# A nanobody against a Bacillales Nudix hydrolase domain-containing protein

The starting design is a nanobody (VHH) modelled against a Nudix hydrolase domain-containing protein from Bacillales.

Target: MSDYIKEMRRLIGTQPLMVAGATVLCINERKELLLQYRSDADIWGLPGGVMEYGESLEETAGRELHEETGLLAGELQFIRILSGPEECHTYPNGDQIYGITAVYLARTTTGTLKITRESRELRYFPLDDLPSPLVPKARRIVNELSPEWM

Starting design: QVQLVETGGGLVQPGGSLRLSCAASGFRISLSGMGWARQVPGKGLEWVSYIDTDGDTWYQSSVKGRFTISRDNAKSTVYLQMNSLKPEDTAVYYCARVLPPEKGGFMTPEVMYWGQGTQVTVSS

Folding the sequences together gives this model.
């Protein structure tokens, strides 16, 4: 993820960069959402990441879930692509980025939660009691999309 | 919860100086980019200065050489030292947290958090 964005910035400067990726909503039987605490940013967020060359978005979702949490999804249900003006951002230094995010739902998983150096905590939270601080995109996903998977 | 509180604004004569402070809570400021933006009367919101996680800084051309952004990680505070102030610097100044694309566990850019703002007025 970070290498691709950094390399592209070296090549294209501040011009708009389109980035495709996937994120996973892991919901347990009690309707609680799996979140990860990122100690490299001091913030809770959803599992997910940037598409690698040759992957489908479903493959990106499964790979990122496994790498970041240790879990393997049974079946990934496609919910929505997030795109459009709200996914366009201009950073203070002029860098322009446009995110394209496929959102998947996993109701069943196997494996054991595995913490990483970058993610020191993994926990399920009630959808109406999400932790703080939380990446705003994750809160937006829950607020806008929760009726579709409930 | 993320909270950003700006202080240090006020009335100053042209050529004067002010130092703005932004007290941050709910995160360690060393883990993200931090910036200052301003709302100039009759104009939109514009970026003034930015400091990234590596300490590299950026300045809008109209303030370069006059303004200096810095931070004190131990005090969780970001500063904007404003020298040689001009009437056109009159604005409400906001502190912001800016997550780079590679932070926060997301593959796309992150939304900025804003403070409540502090008024700076440069007038004779």
């Amino acid at each position: 993820m970070s290498d691709y964005i950094k390399e592209m910035r070296r090549l294209i400067g501040t011009q708009p960069l389109m980035v495709a990726g996937a994120t996973v909503l892991c919901i347990n039987e009690r309707k609680e959402l799996l979140l990860q605490y990122r100690s490299d940013a001091d913030i809770w967020g959803l599992p997910g990441g940037v598409m690698e060359y040759g992957e489908s978005l479903e493959e990106t979702a499964g790979r990122e879930l496994h790498e970041e949490t240790g879990l393997l999804a049974g079946e990934l249900q496609f919910i929505r692509i997030l795109s459009g003006p709200e996914e366009c951002h201009t950073y203070p230094n002029g860098d322009q980025i446009y995110g394209i995010t496929a959102v998947y739902l996993a109701r069943t998983t196997t494996g054991t939660l595995k913490i990483t150096r970058e993610s020191r905590e993994l926990r399920y939270f009630p959808l109406d009691d999400l932790p703080s601080p939380l990446v705003p995109k994750a809160r937006r996903i829950v607020n806008e999309l929760s009726p579709e998977w409930m | 919860q993320v909270q950003l509180v700006e202080t240090g604004g006020g009335l100053v004569q042209p050529g004067g100086s002010l130092r703005l402070s932004c007290a941050a809570s709910g995160f360690r400021i060393s883990l993200s980019g931090m910036g200052w933006a301003r709302q100039v009367p009759g104009k939109g919101l514009e970026w003034v200065s930015y400091i990234d996680t590596d300490g590299d800084t950026w300045y809008q051309s109209s303030v370069k050489g006059r303004f200096t952004i810095s931070r004190d990680n131990a005090k969780s505070t970001v500063y904007l030292q404003m020298n040689s102030l001009k009437p056109e610097d009159t604005a409400v100044y906001y502190c912001a947290r800016v997550l780079p694309p590679e932070k926060g566990g997301f593959m796309t850019p992150e939304v900025m958090y804003w403070g409540q703002g502090t008024q700076v007025t440069v007038s004779s």

Residues are numbered sequentially along each chain. The binder's CDR1 lies against target residues Ser39 to Asp42, and CDR2 rests on target Pro92 and Asn93. CDR3 places Met107 against target Gly21, Val50 and Thr101, and Phe106 against target Val135 and Lys137. Every structure and outcome here reflects a computed view of the interface, not a laboratory measurement.

## 1. Gly104Met

This CDR3 change is predicted to diminish binding. Glycine only grazes target Arg38 and Gly45, and with methionine the binder cannot be placed reliably. There may be too little room for a long side chain.

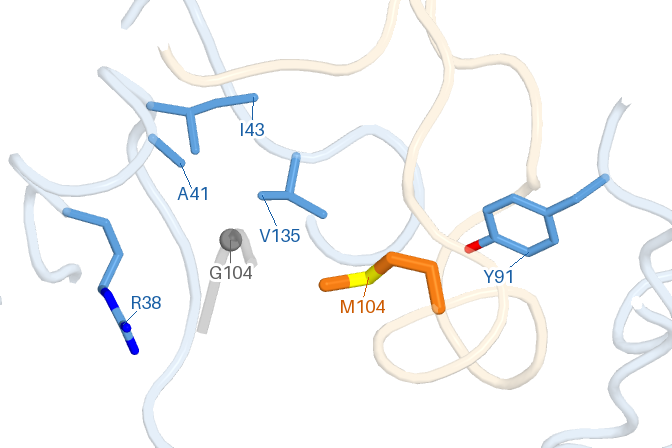
Gly104Met laid onto the earlier pose, with the old residue gray, the new orange, and target Arg38, Ala41, Ile43, Tyr91 and Val135 blue. Each close-up shows one of several predicted models, with close polar atoms joined by dashes; the description keeps to bonds found in a majority of the models.

## 2. Met107Phe

Predicted affinity falls with Met107Phe. Methionine fits against target Gly21, Val50 and Thr101, whereas phenylalanine leaves the pose uncertain. A rigid ring may not follow a space that suits a flexible chain.

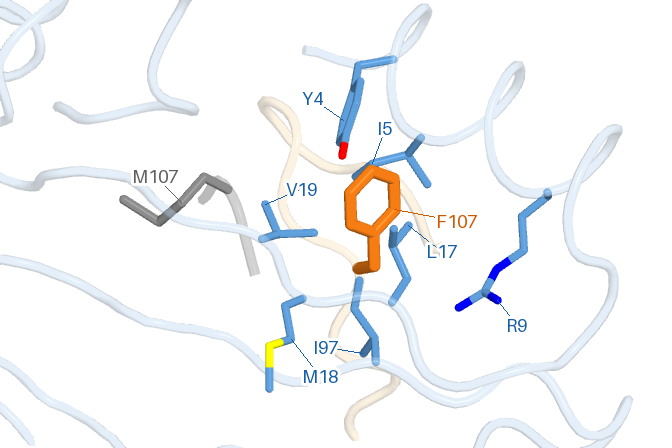
Met107Phe laid onto the earlier pose, with target residues including Ile5, Val19 and Ile97.

## 3. Glu102Gly

Glu102Gly, in CDR3, is predicted to boost binding greatly. Neither residue makes much contact itself. Nearby, binder Gly104 gains a backbone hydrogen bond with target Leu46 and Phe106 reaches target Leu82, although Leu99 and Pro101 release target Tyr91 and Lys103 nears the like-charged target Arg38. Glycine's flexibility probably lets the loop settle better. This candidate becomes the working design.

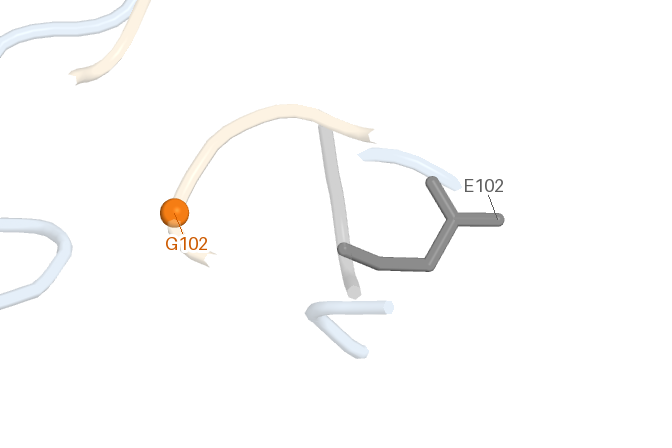
Glu102Gly, with the old binder laid onto the new pose and no target residue close enough to draw.

## 4. Met107Trp

With tryptophan at 107, predicted affinity falls sharply. Methionine now nestles among target strand residues Val19 to Gly21, Gly49, Val50 and Gly99 to Thr101, its backbone hydrogen-bonded to Thr101. Tryptophan retains only Val19, Val50 and Gly99, suggesting it is too bulky to enter this pocket fully.

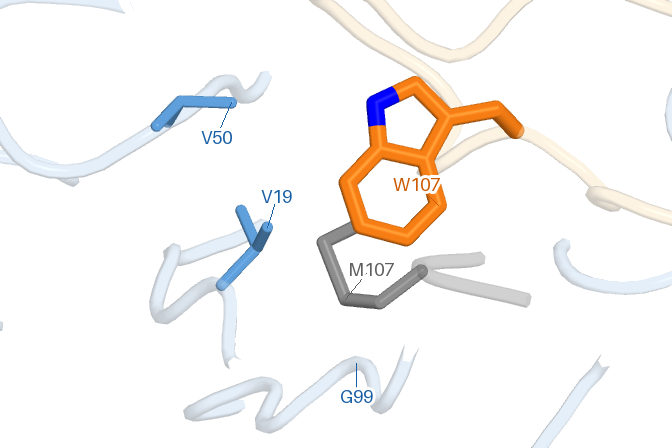
Met107Trp beside target Val19, Val50 and Gly99, with the old binder laid onto the new pose.

## 5. Val98Tyr

The CDR3 change Val98Tyr lowers predicted affinity. Tyrosine keeps valine's contact with target Tyr91 and adds target Pro92, while binder Pro101 regains Tyr91. These added contacts do not explain the decline.

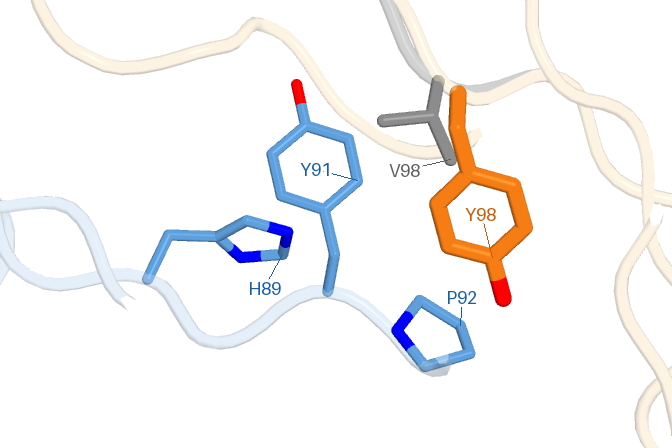
Val98Tyr with target His89, Tyr91 and Pro92.

## 6. Met112Leu

Predicted affinity rises with Met112Leu, late in CDR3, and the change is carried forward. Both side chains lie against target Ile43 and Pro136, so the contacts leave the gain unexplained. Leucine, being less flexible, may sacrifice less freedom on meeting this nonpolar patch.

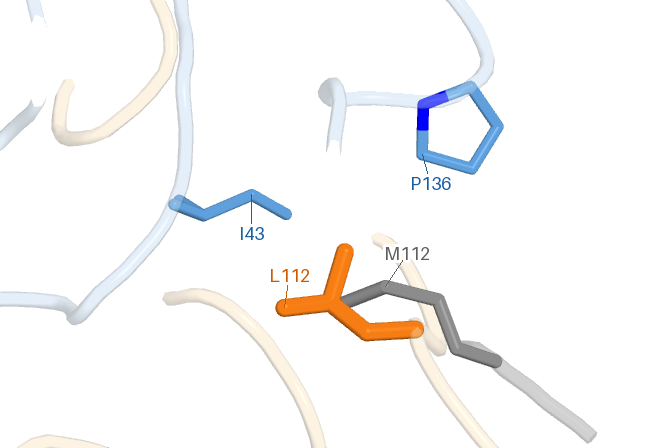
Met112Leu with target Ile43 and Pro136.

## 7. Glu110Tyr

This CDR3 change is predicted to diminish binding severely. Glutamate leans on target Pro136 and Lys137 and hydrogen-bonds to the Lys137 backbone. Tyrosine yields no dependable pose. A carboxylate plausibly suits this spot because backbone NH groups are exposed where a helix begins.

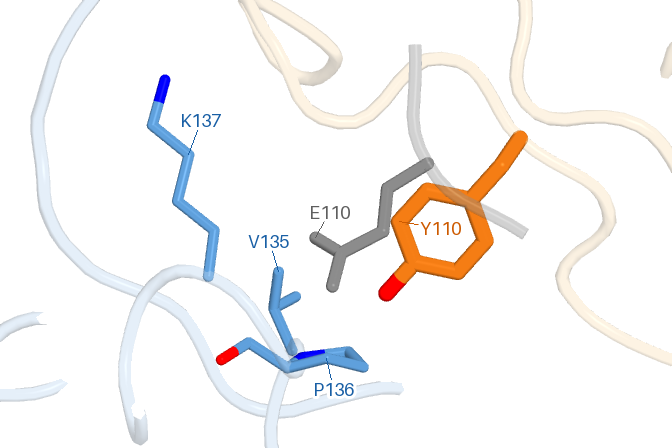
Glu110Tyr with target Val135, Pro136 and Lys137.

## 8. Leu112Glu

Leu112Glu brings a large fall in predicted affinity. Where leucine covers target Ile43 and Pro136, glutamate merely brushes Pro136. Unlike leucine or methionine, a charged side chain probably gains too little from this surface to repay shedding its water.

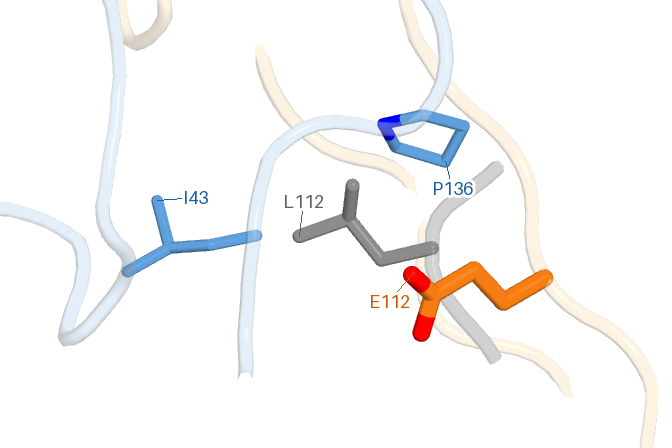
Leu112Glu with target Ile43 and Pro136.

## 9. Met107Thr

Predicted affinity falls steeply with Met107Thr. Threonine touches target Gly21 and hydrogen-bonds to target Thr101, but most of methionine's packing disappears. Binder Asp54 and Asp56 also lose salt bridges to target Lys6. The short, branched side chain appears to underfill the pocket.

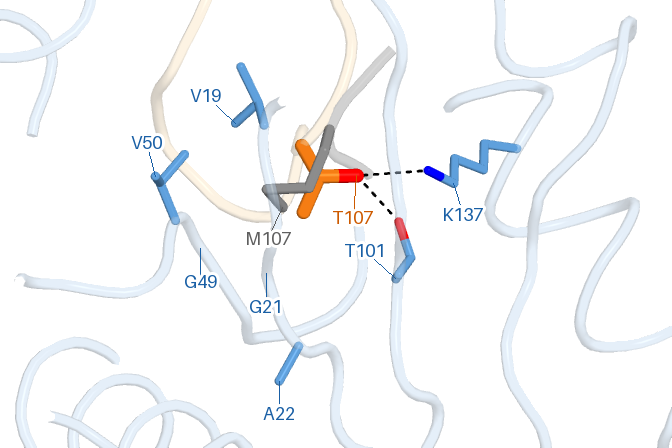
Met107Thr with target residues including Val19, Gly21, Val50 and Thr101.

## 10. Arg97Ser

At the base of CDR3, Arg97Ser is predicted to diminish binding greatly. Arginine hydrogen-bonds to the backbone of target Ala41, while serine makes no lasting contact with the target, presumably for lack of reach.

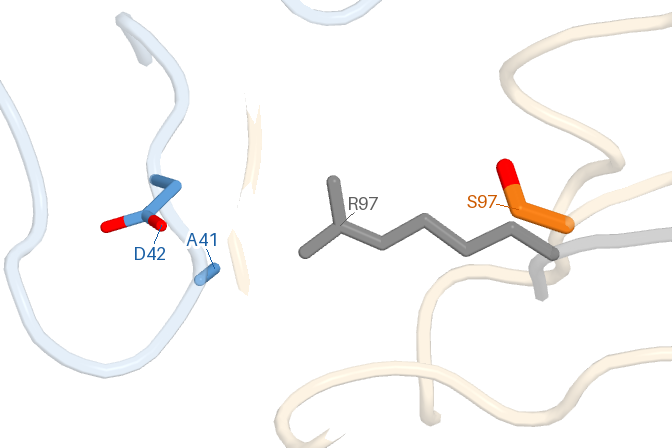
Arg97Ser with target Ala41 and Asp42.

## 11. Tyr113Lys

Tyr113Lys, at the end of CDR3, sharply lowers predicted affinity. Tyrosine only skims target Ile43 and Pro133, and lysine holds no consistent contact. That small difference hardly explains the result. Distant contacts shift too, with binder Trp47 leaving target His89 and Asp56 leaving target Lys6, so tyrosine may help support the binder's shape.

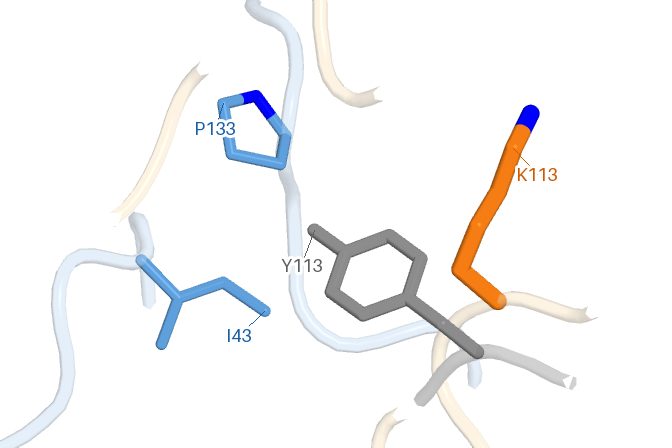
Tyr113Lys with target Ile43 and Pro133.

## 12. Glu110Trp

Predicted affinity falls far with Glu110Trp. The binder adopts a different pose, with tryptophan against target His89, Thr90, Tyr91 and Ile97 instead of Pro136 and Lys137. As with tyrosine, an aromatic ring seems unable to replace glutamate's hold on the helix.

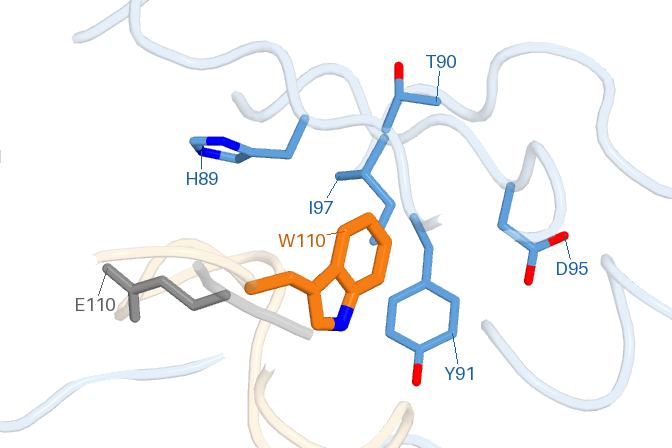
Glu110Trp near target His89, Thr90, Tyr91, Asp95 and Ile97, with the old binder laid onto the new pose.

## 13. Trp58Val

In CDR2, Trp58Val is predicted to boost binding, and it joins the working design. Valine keeps contact with target Pro92 and Asn93 but gives up Met1 and Tyr91, and binder Lys103 loses its salt bridge to target Asp40. These losses do not account for the gain, though a compact side chain may sit more easily against this target loop.

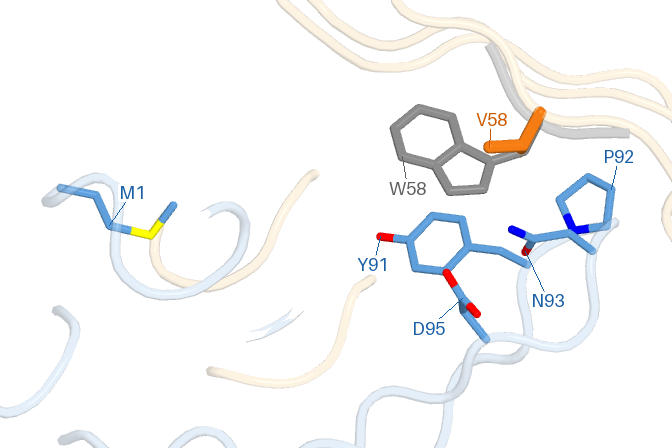
Trp58Val with target Met1, Tyr91, Pro92, Asn93 and Asp95.

## 14. Met107Ser

Met107Ser causes a steep fall in predicted affinity. Serine hydrogen-bonds to target Val19, Gly21, Ile100 and Thr101, yet packs only against Val19 and Gly99. Binder Lys103, Gly104 and Thr108 also lose hydrogen bonds to the target backbone. New polar contacts apparently cannot compensate for a poorly filled pocket.

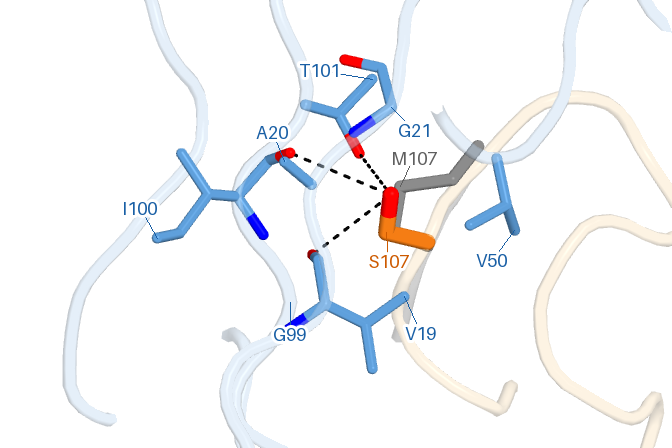
Met107Ser with target Val19 to Gly21, Val50 and Gly99 to Thr101.

## 15. Leu31Asp

The CDR1 change Leu31Asp is predicted to diminish binding. Leucine lies across target Asp40, Ala41 and Asp42, whereas aspartate scarcely reaches Asp40. Binder Arg97 gains contacts nearby, but Arg28 loses its bonds to target Ser39 and Asp42. Repulsion from this acidic stretch is a likely cause.

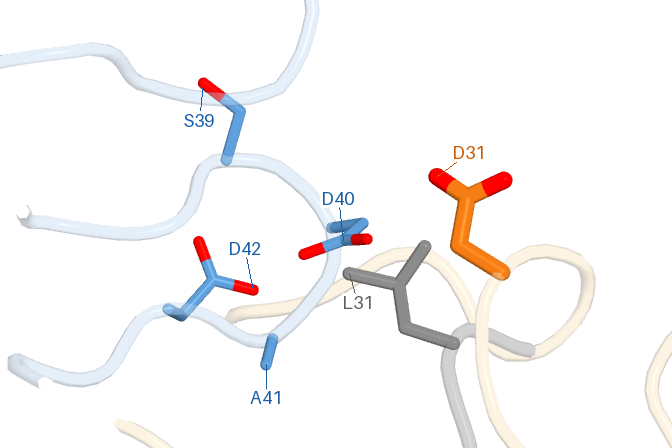
Leu31Asp with target Ser39, Asp40, Ala41 and Asp42.

## The final design and what the target favors

The best candidate combines Glu102Gly, Met112Leu and Trp58Val. Its interface is modelled with confidence, and its predicted affinity is far above that of the starting design.

Final design: QVQLVETGGGLVQPGGSLRLSCAASGFRISLSGMGWARQVPGKGLEWVSYIDTDGDTVYQSSVKGRFTISRDNAKSTVYLQMNSLKPEDTAVYYCARVLPPGKGGFMTPEVLYWGQGTQVTVSS

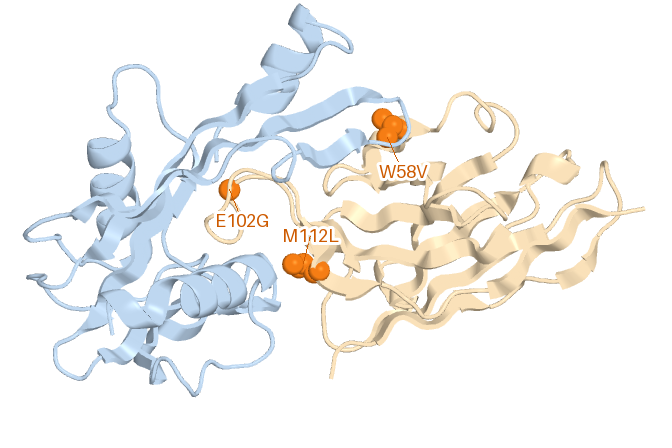
The final complex, with the target pale blue, the binder pale orange and the side chains that differ from the start as orange spheres.

The predictions favor a binder whose CDR3 fills the pocket on the target's strands with methionine at 107, a long, flexible, nonpolar side chain. Beside it, Phe106 lies in a largely hydrophobic site that includes target Leu46, Leu82 and Ile141. Glycine is preferred at binder positions 102 and 104, glutamate at 110 for the target Lys137 backbone, and arginine at 97 for the target Ala41 backbone. Leucine suits 31 and 112, valine suits 58 and 98, and tyrosine is favored at 113 despite little direct contact. In the final model, binder Asp52, Asp54 and Asp56 pair with target Lys6, although neither they nor Phe106 are varied here.

The predictions disfavor aromatic or short polar residues at binder position 107, aromatic rings at 110, negative charge at 31 or 112, and extra bulk at 58, 98 or 104. Additional contacts alone do not ensure higher predicted affinity.